Shaping a minibinder against a DUF559 domain-containing protein

The target, a DUF559 domain-containing protein from an unclassified Planctomycetota bacterium: MIKLLEQYLGSINESIYNKKRPRAEGTELITSVIQTFAKENQFGFEREVFLGLTRKTNDYKGLIDIIIIKPDGTRYAIEIDSSNKKWSLEKLIHAHNIGYVPVWIRWHTKIKIEIPKHINLINLIKGK

The starting minibinder, 67 residues long: NKVEKAAQEVIDYLEKNASKYKDAKEAMKDFNKLAVKKEKKLSSGDYIKFAALAVSLFFKFLRKNFQ

A model of the two together, with the target as the first chain:
């Protein structure tokens, strides 16, 4: 699953860095391609899913950007970030602990924080 | 509609040139170039719809030509 998704996202690697478009549209494009990928593989697709983790500092409910569900029942938790958001990694660690395969999709800015060993990285960062 | 037309035009070009691509990687490079050209002429909402549709059609093309 993860390698094929990475190939799909490779097909938009130039499109997400279009300087004439706002950065938020790059995230929307990545999300739309993931939805297309799920549809074509008959996977379940859910957005903005609460998996039970509340942020201690402000009681903010942690929403996972995308959940993919394979027909065999395997569940993937996907976070899409243009920056080094430790909170996204906390959500993915929690997802891993309750049986999800955690996936971090990074684009735009360089990765400057340590990635926990169980988190699968899809790196779309252009150049370095 | 214009989104579907633009996406199909990209794939039509790739089908016409399919014999020239050594592998899926070469076809993907052309797809990326053509897709970006089409996207520049589209509104924000239309370009995202175009890109998602074009990606779908492109991977269908790859399965047909490069299993």
């Amino acid at each position: 699953m993860i390698k094929l998704l990475e190939q799909y996202l490779g097909s938009i690697n130039e499109s997400i860095y279009n300087k004439k478009r706002p950065r938020a549209e790059g995230t929307e494009l990545i999300t739309s391609v993931i939805q297309t990928f799920a549809k074509e593989n008959q996977f379940g697709f859910e957005r903005e899913v609460f998996l039970g983790l509340t942020r201690k500092t402000n009681d903010y409910k942690g929403l996972i950007d995308i959940i993919i569900i394979k027909p065999d029942g395997t569940r993937y938790a996907i976070e899409i970030d243009s920056s080094n958001k430790k909170w996204s990694l906390e959500k993915l660690i929690h997802a891993h602990n309750i049986g999800y395969v955690p996936v971090w999709i990074r684009w735009h800015t360089k990765i400057k924080i340590e990635i926990p060993k169980h988190i699968n990285l899809i790196n779309l960062i252009k150049g370095k | 509609n214009k989104v579907e037309k633009a996406a199909q035009e990209v794939i039509d070009y790739l089908e016409k040139n399919a014999s020239k691509y050594k592998d899926a990687k070469e076809a993907m490079k052309d797809f990326n170039k053509l897709a970006v050209k089409k996207e520049k002429k589209l509104s924000s909402g239309d370009y995202i719809k175009f890109a998602a549709l074009a990606v779908s059609l492109f991977f269908k093309f790859l399965r047909k030509n490069f299993q």

The site spanned two helical stretches of the target, Gln7 to Ser15 and Glu28 to Glu40, and the loop between them. The binder met it mainly with its second and third helices. All structures and effects on binding here were computational calls, and none was measured. Each design made one substitution in the binder and was compared with the working design, the best up to that point.

The first design put leucine in place of Asn32, which lay against target Ser11 and Glu14 from the second helix. This was predicted to loosen the binder's grip greatly. No reliable bound arrangement emerged, perhaps because leucine cannot offer hydrogen bonds to such polar surroundings.

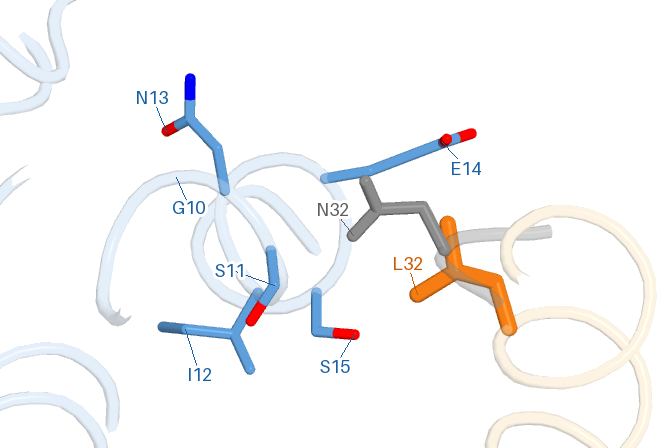
Leucine in place of Asn32 near target Ser11 and Glu14, with the old side chain gray, the new one orange and target residues blue. The close-ups each come from a single predicted structure, whose polar contacts are dashed; only those that persist from model to model count as bonds in the text.

Next came alanine in place of Leu42, a loop residue whose backbone hydrogen-bonded to target Arg21. The computed stability of the complex hardly changed, and leucine stayed. The bond survived, as a main-chain bond can when a side chain shrinks. Binder Tyr47 meanwhile traded contact with target Glu25 for a hydrogen bond to the backbone of target Ser15.

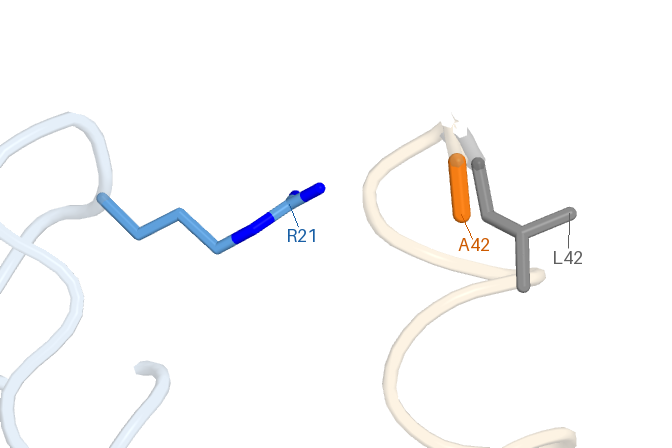
Alanine in place of Leu42, with target Arg21.

Leucine was then tried in place of Ala51, which only grazed target Leu29 from the third helix. Predicted binding improved greatly, and this became the working design. Leu51 nestled against target Ile12 and Leu29, probably filling a hydrophobic space that alanine had left open. Polar contacts shifted too. Binder Asn32 gained a hydrogen bond to the backbone of target Ser11, and binder Glu39 exchanged its bond to target Ser15 for one to Asn18. Target Arg21 lost its bonds to the binder's backbone at positions 39 and 42 but formed a salt bridge with Glu39.

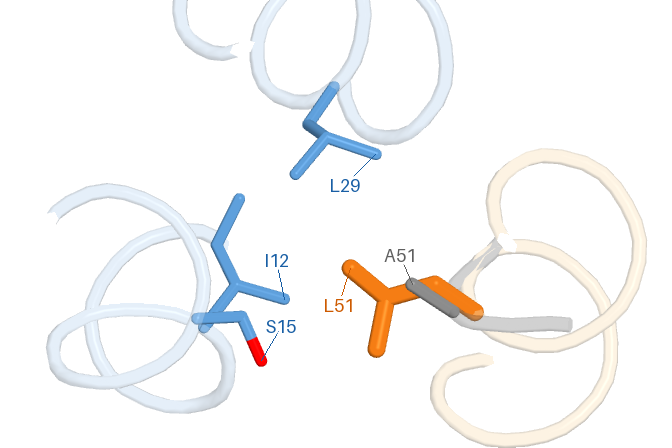
Leucine in place of Ala51, with target Ile12, Ser15 and Leu29.

Another design had methionine in place of Phe59, whose ring rested on target Gln7, Tyr8 and Ser11. Predicted binding went down. Methionine kept Gln7 and Tyr8 but lost Ser11, suggesting that a flexible chain covered this surface less well than a broad ring.

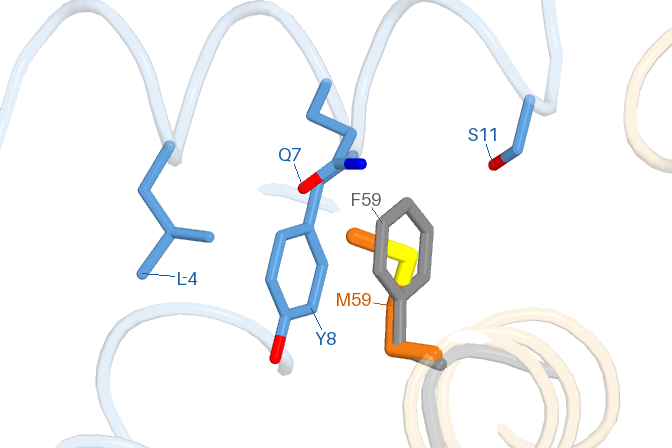
Methionine in place of Phe59, with target Gln7, Tyr8 and Ser11.

Threonine went in place of Met28, which lay across target Gly10 and Ser11. The expected affinity was lower. Threonine touched only Ser11, and was probably too short to cover the surface that glycine, having no side chain, leaves exposed.

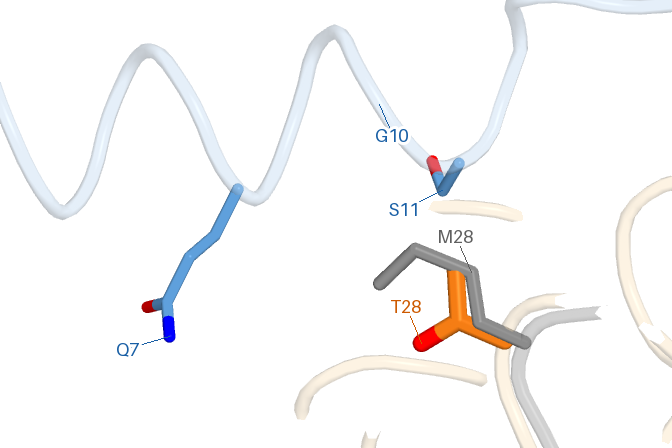
Threonine in place of Met28, with target Gly10 and Ser11.

The ring on target Gln7, Tyr8 and Ser11 was changed again, with leucine in place of Phe59. Modelled binding moved sharply downward, and the complex could not be placed with confidence. Taken with methionine, this suggested that the position needed a flat aromatic surface as well as hydrophobicity.

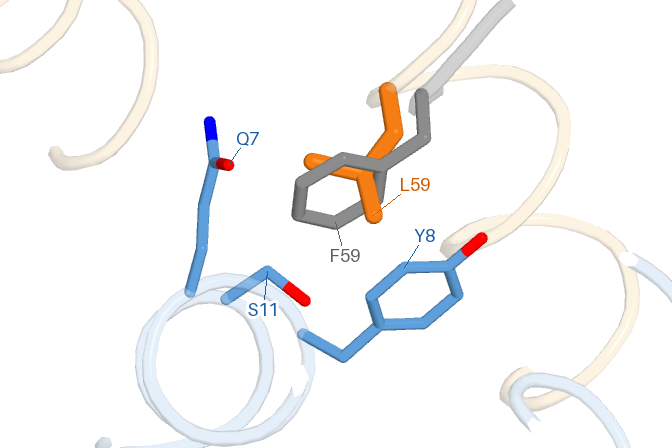
Leucine in place of Phe59, with target Gln7, Tyr8 and Ser11.

The next design carried tyrosine in place of Ser56, which hydrogen-bonded to target Glu40. The predicted grip loosened. Tyrosine leaned on Glu40 without making that bond, presumably because its hydroxyl sat too far from the helix to meet the carboxylate.

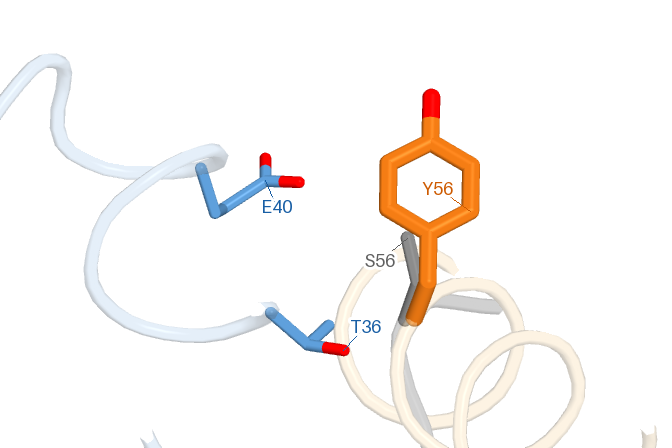
Tyrosine in place of Ser56, with target Thr36 and Glu40.

Tyrosine was also tried in place of Val55, which sat against target Tyr8 and Val33. The complex was predicted to be strongly destabilized, and no dependable docking was found. A space between the two target helices that suited valine may have been too tight for a ring.

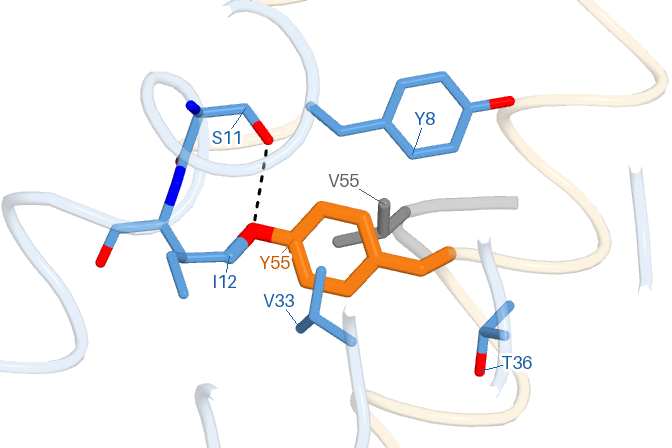
Tyrosine in place of Val55, with target Tyr8, Ile12 and Val33.

Then came arginine in place of Lys33, a residue with no lasting contact with the target. Predicted binding weakened. Arginine kept the positive charge and made no lasting contact either, so the contacts did not explain the loss.

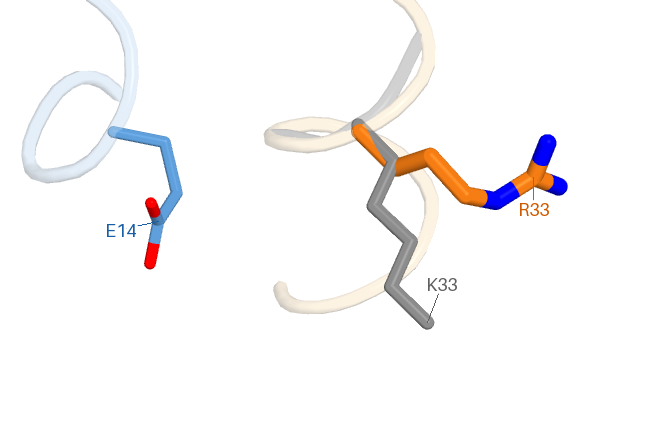
Arginine in place of Lys33, with target Glu14.

Glutamine was put in place of Phe58, which in the working design rested on target Ser11. Computed binding fell steeply. Glutamine hydrogen-bonded to Ser11, while binder Phe59 lost touch with that serine and binder Val36 reached target Asn18. The new bond apparently could not replace the ring, which may also have braced neighbouring binder side chains.

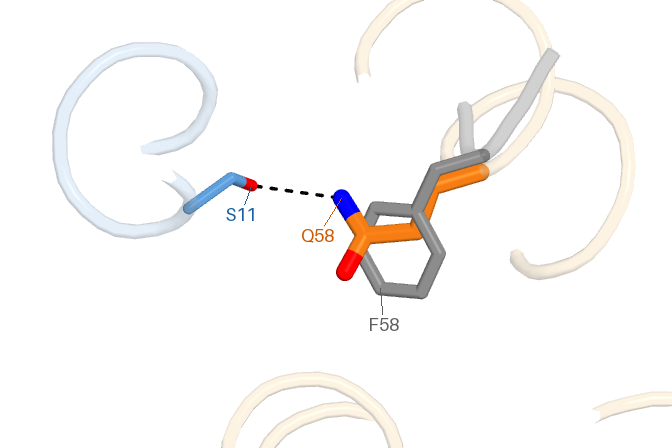
Glutamine in place of Phe58, with target Ser11.

The following design had arginine in place of Val36, which met target Glu14 and Ser15. The expected affinity was far lower, and the binding geometry was left uncertain. Although a nearby glutamate might seem to invite a positive charge, arginine was probably too large for this close approach.

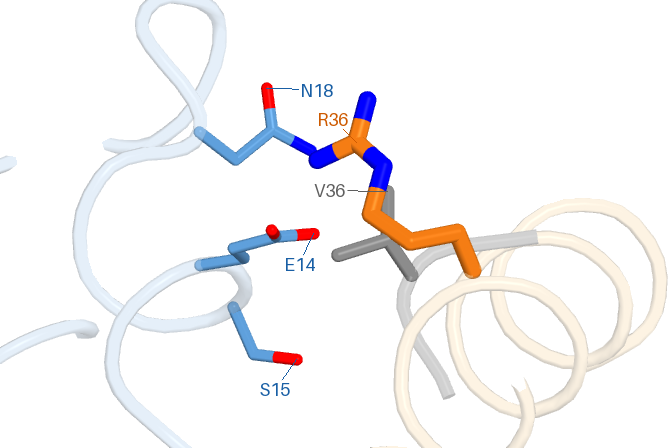
Arginine in place of Val36, with target Glu14, Ser15 and Asn18.

Valine was tried in place of Leu51, the residue touching target Ile12 and Leu29. Modelled binding moved downward. Valine held Leu29 but fell short of Ile12, and binder Tyr47 no longer lay against target Ser15. As with alanine, insufficient reach was the likely cause.

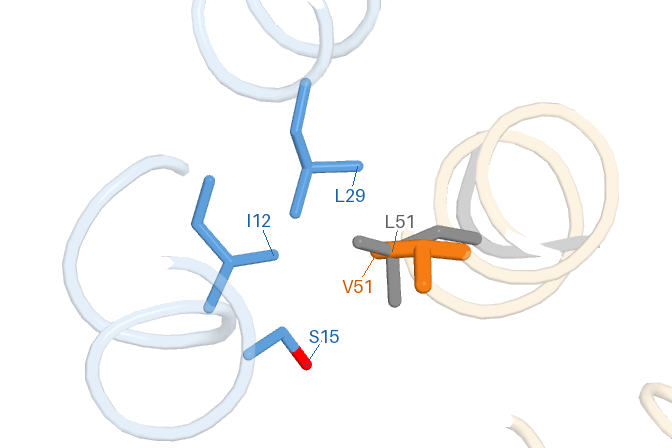
Valine in place of Leu51, with target Ile12, Ser15 and Leu29.

Serine went in place of Ala52, which just brushed target Ser32 and Thr36. The predicted grip was about the same, so alanine stayed. Serine hydrogen-bonded to Ser32, but such a bond may do little more than replace those both groups had made with water.

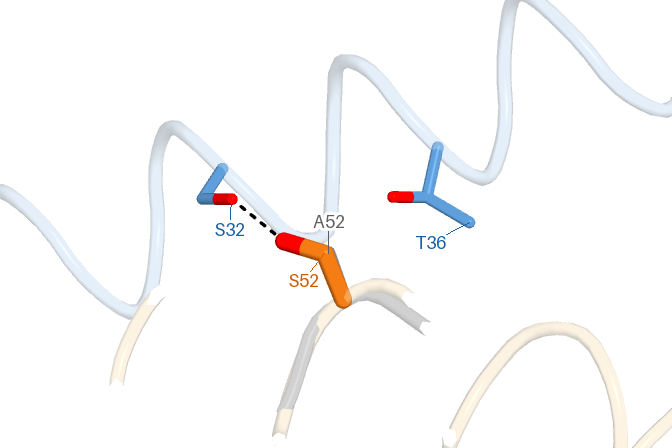
Serine in place of Ala52, with target Ser32 and Thr36.

The contact with target Ile12 and Leu29 was varied again, with isoleucine in place of Leu51. The computed stability of the complex was essentially unchanged, and leucine was retained. Isoleucine reached both residues, though binder Phe59 slipped off target Ser11. Across the variants at position 51, spanning Ile12 and Leu29 seemed to matter more than where the side chain branched.

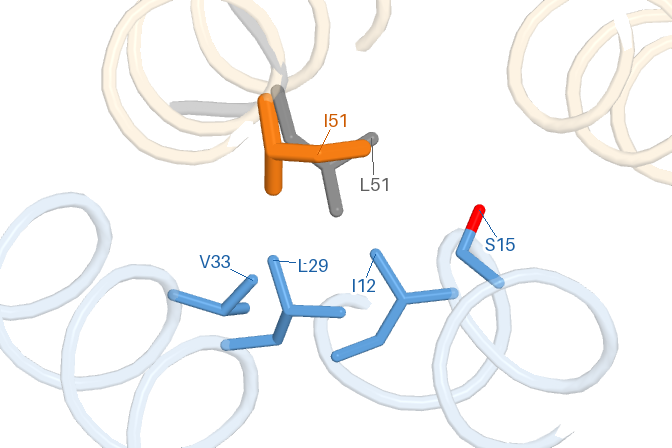
Isoleucine in place of Leu51, with target Ile12 and Leu29.

Aspartate was then put in place of Glu39, which hydrogen-bonded to target Asn18 and paired with Arg21, while lying near the like charge of target Glu25. Predicted binding stayed much as it was, and glutamate remained. Aspartate kept the hydrogen bond and salt bridge, rested against Asn18 and was no longer close to Glu25. Either length of acid evidently served, and easing the repulsion brought no clear benefit.

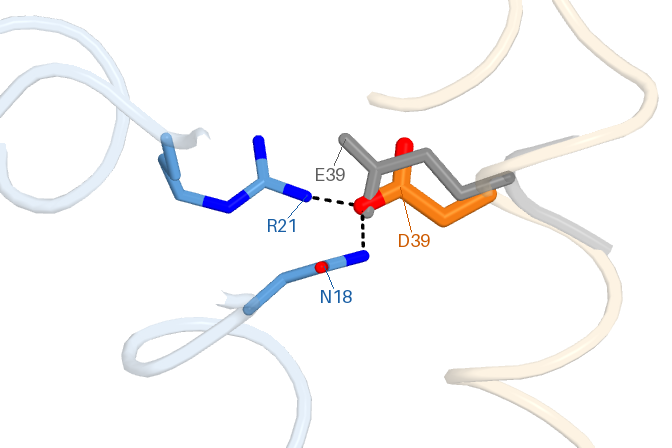
Aspartate in place of Glu39, with target Asn18 and Arg21.

Another design had threonine in place of Phe58, the ring beside target Ser11. Computed binding dropped sharply, with no trustworthy placement of the binder. Both polar replacements had now fared badly, pointing to a need for hydrophobic bulk, whether against the target or within the binder's own fold.

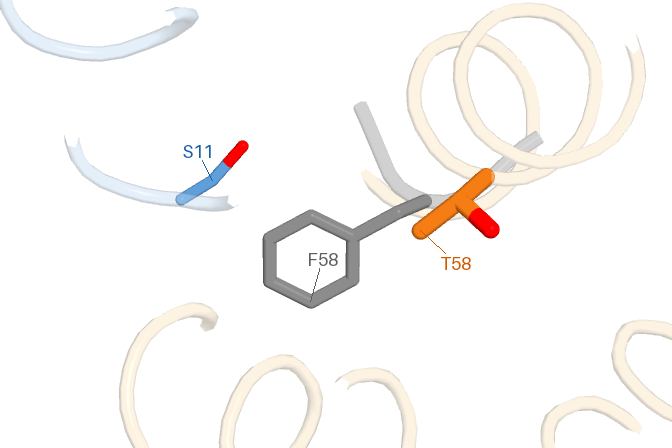
Threonine in place of Phe58, with target Ser11.

Phenylalanine was tried in place of Arg63, which made only glancing contact with target Tyr8. The expected affinity was lower. The new ring found no stable partner on the target, Tyr8 included, and so small a change in contacts left the reason unclear.

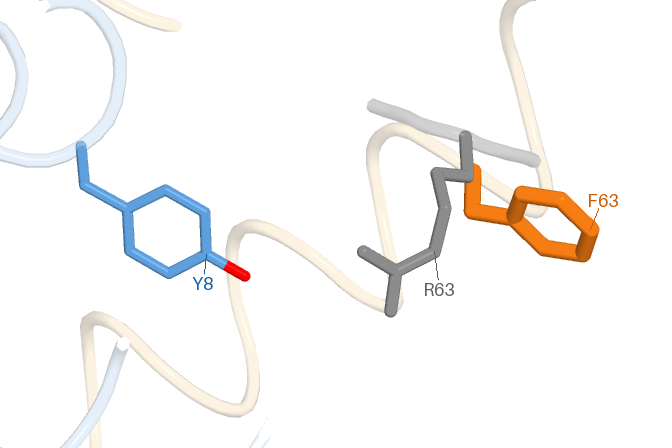
Phenylalanine in place of Arg63, with target Tyr8.

Glutamine went in place of Ala52, with its light touch on target Ser32 and Thr36. Modelled binding moved upward, and this became the working design. Gln52 lay against Ser32 and hydrogen-bonded to its backbone, while binder Ile48 lost contact with target Leu29. Glutamine probably succeeded where serine had made no difference because its longer chain added surface contact to the hydrogen bond.

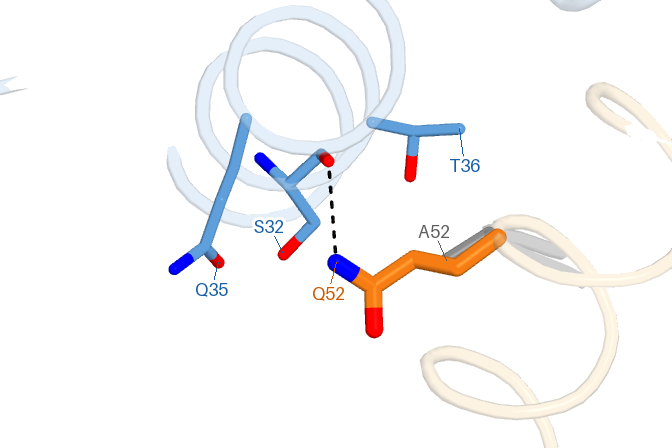
Glutamine in place of Ala52, with target Ser32, Gln35 and Thr36.

The best design overall carried leucine in place of Ala51 and glutamine in place of Ala52. It was predicted to bind far better than the starting design, with a confidently modelled interface.

Its sequence: NKVEKAAQEVIDYLEKNASKYKDAKEAMKDFNKLAVKKEKKLSSGDYIKFLQLAVSLFFKFLRKNFQ

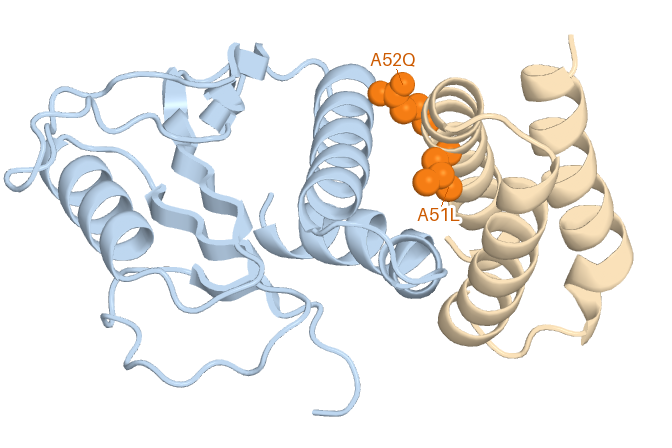
The whole final complex, with the target pale blue, the binder pale orange and the side chains that differ from the start as orange spheres.

For this target, the predictions favored a closely fitted hydrophobic centre on the binder's third helix. That meant leucine or isoleucine at 51 to span target Ile12 and Leu29, compact valine at 55 against target Tyr8 and Val33, and phenylalanines at 58 and 59 over the target stretch from Gln7 to Ser11. On the second helix, they favored long methionine at 28 over target Gly10 and small valine at 36 beside target Glu14 and Ser15.

Around that centre, they favored polar side chains of suitable reach: asparagine at 32 for the target backbone near Ser11, an acid at 39 for target Asn18 and Arg21, glutamine at 52 for target Ser32, and serine at 56 for target Glu40. They argued against shortening binder positions 28 or 51, putting bulky residues at 36, 55 or 56, making 32 hydrophobic, or giving up either ring at 58 and 59, even for a new hydrogen bond.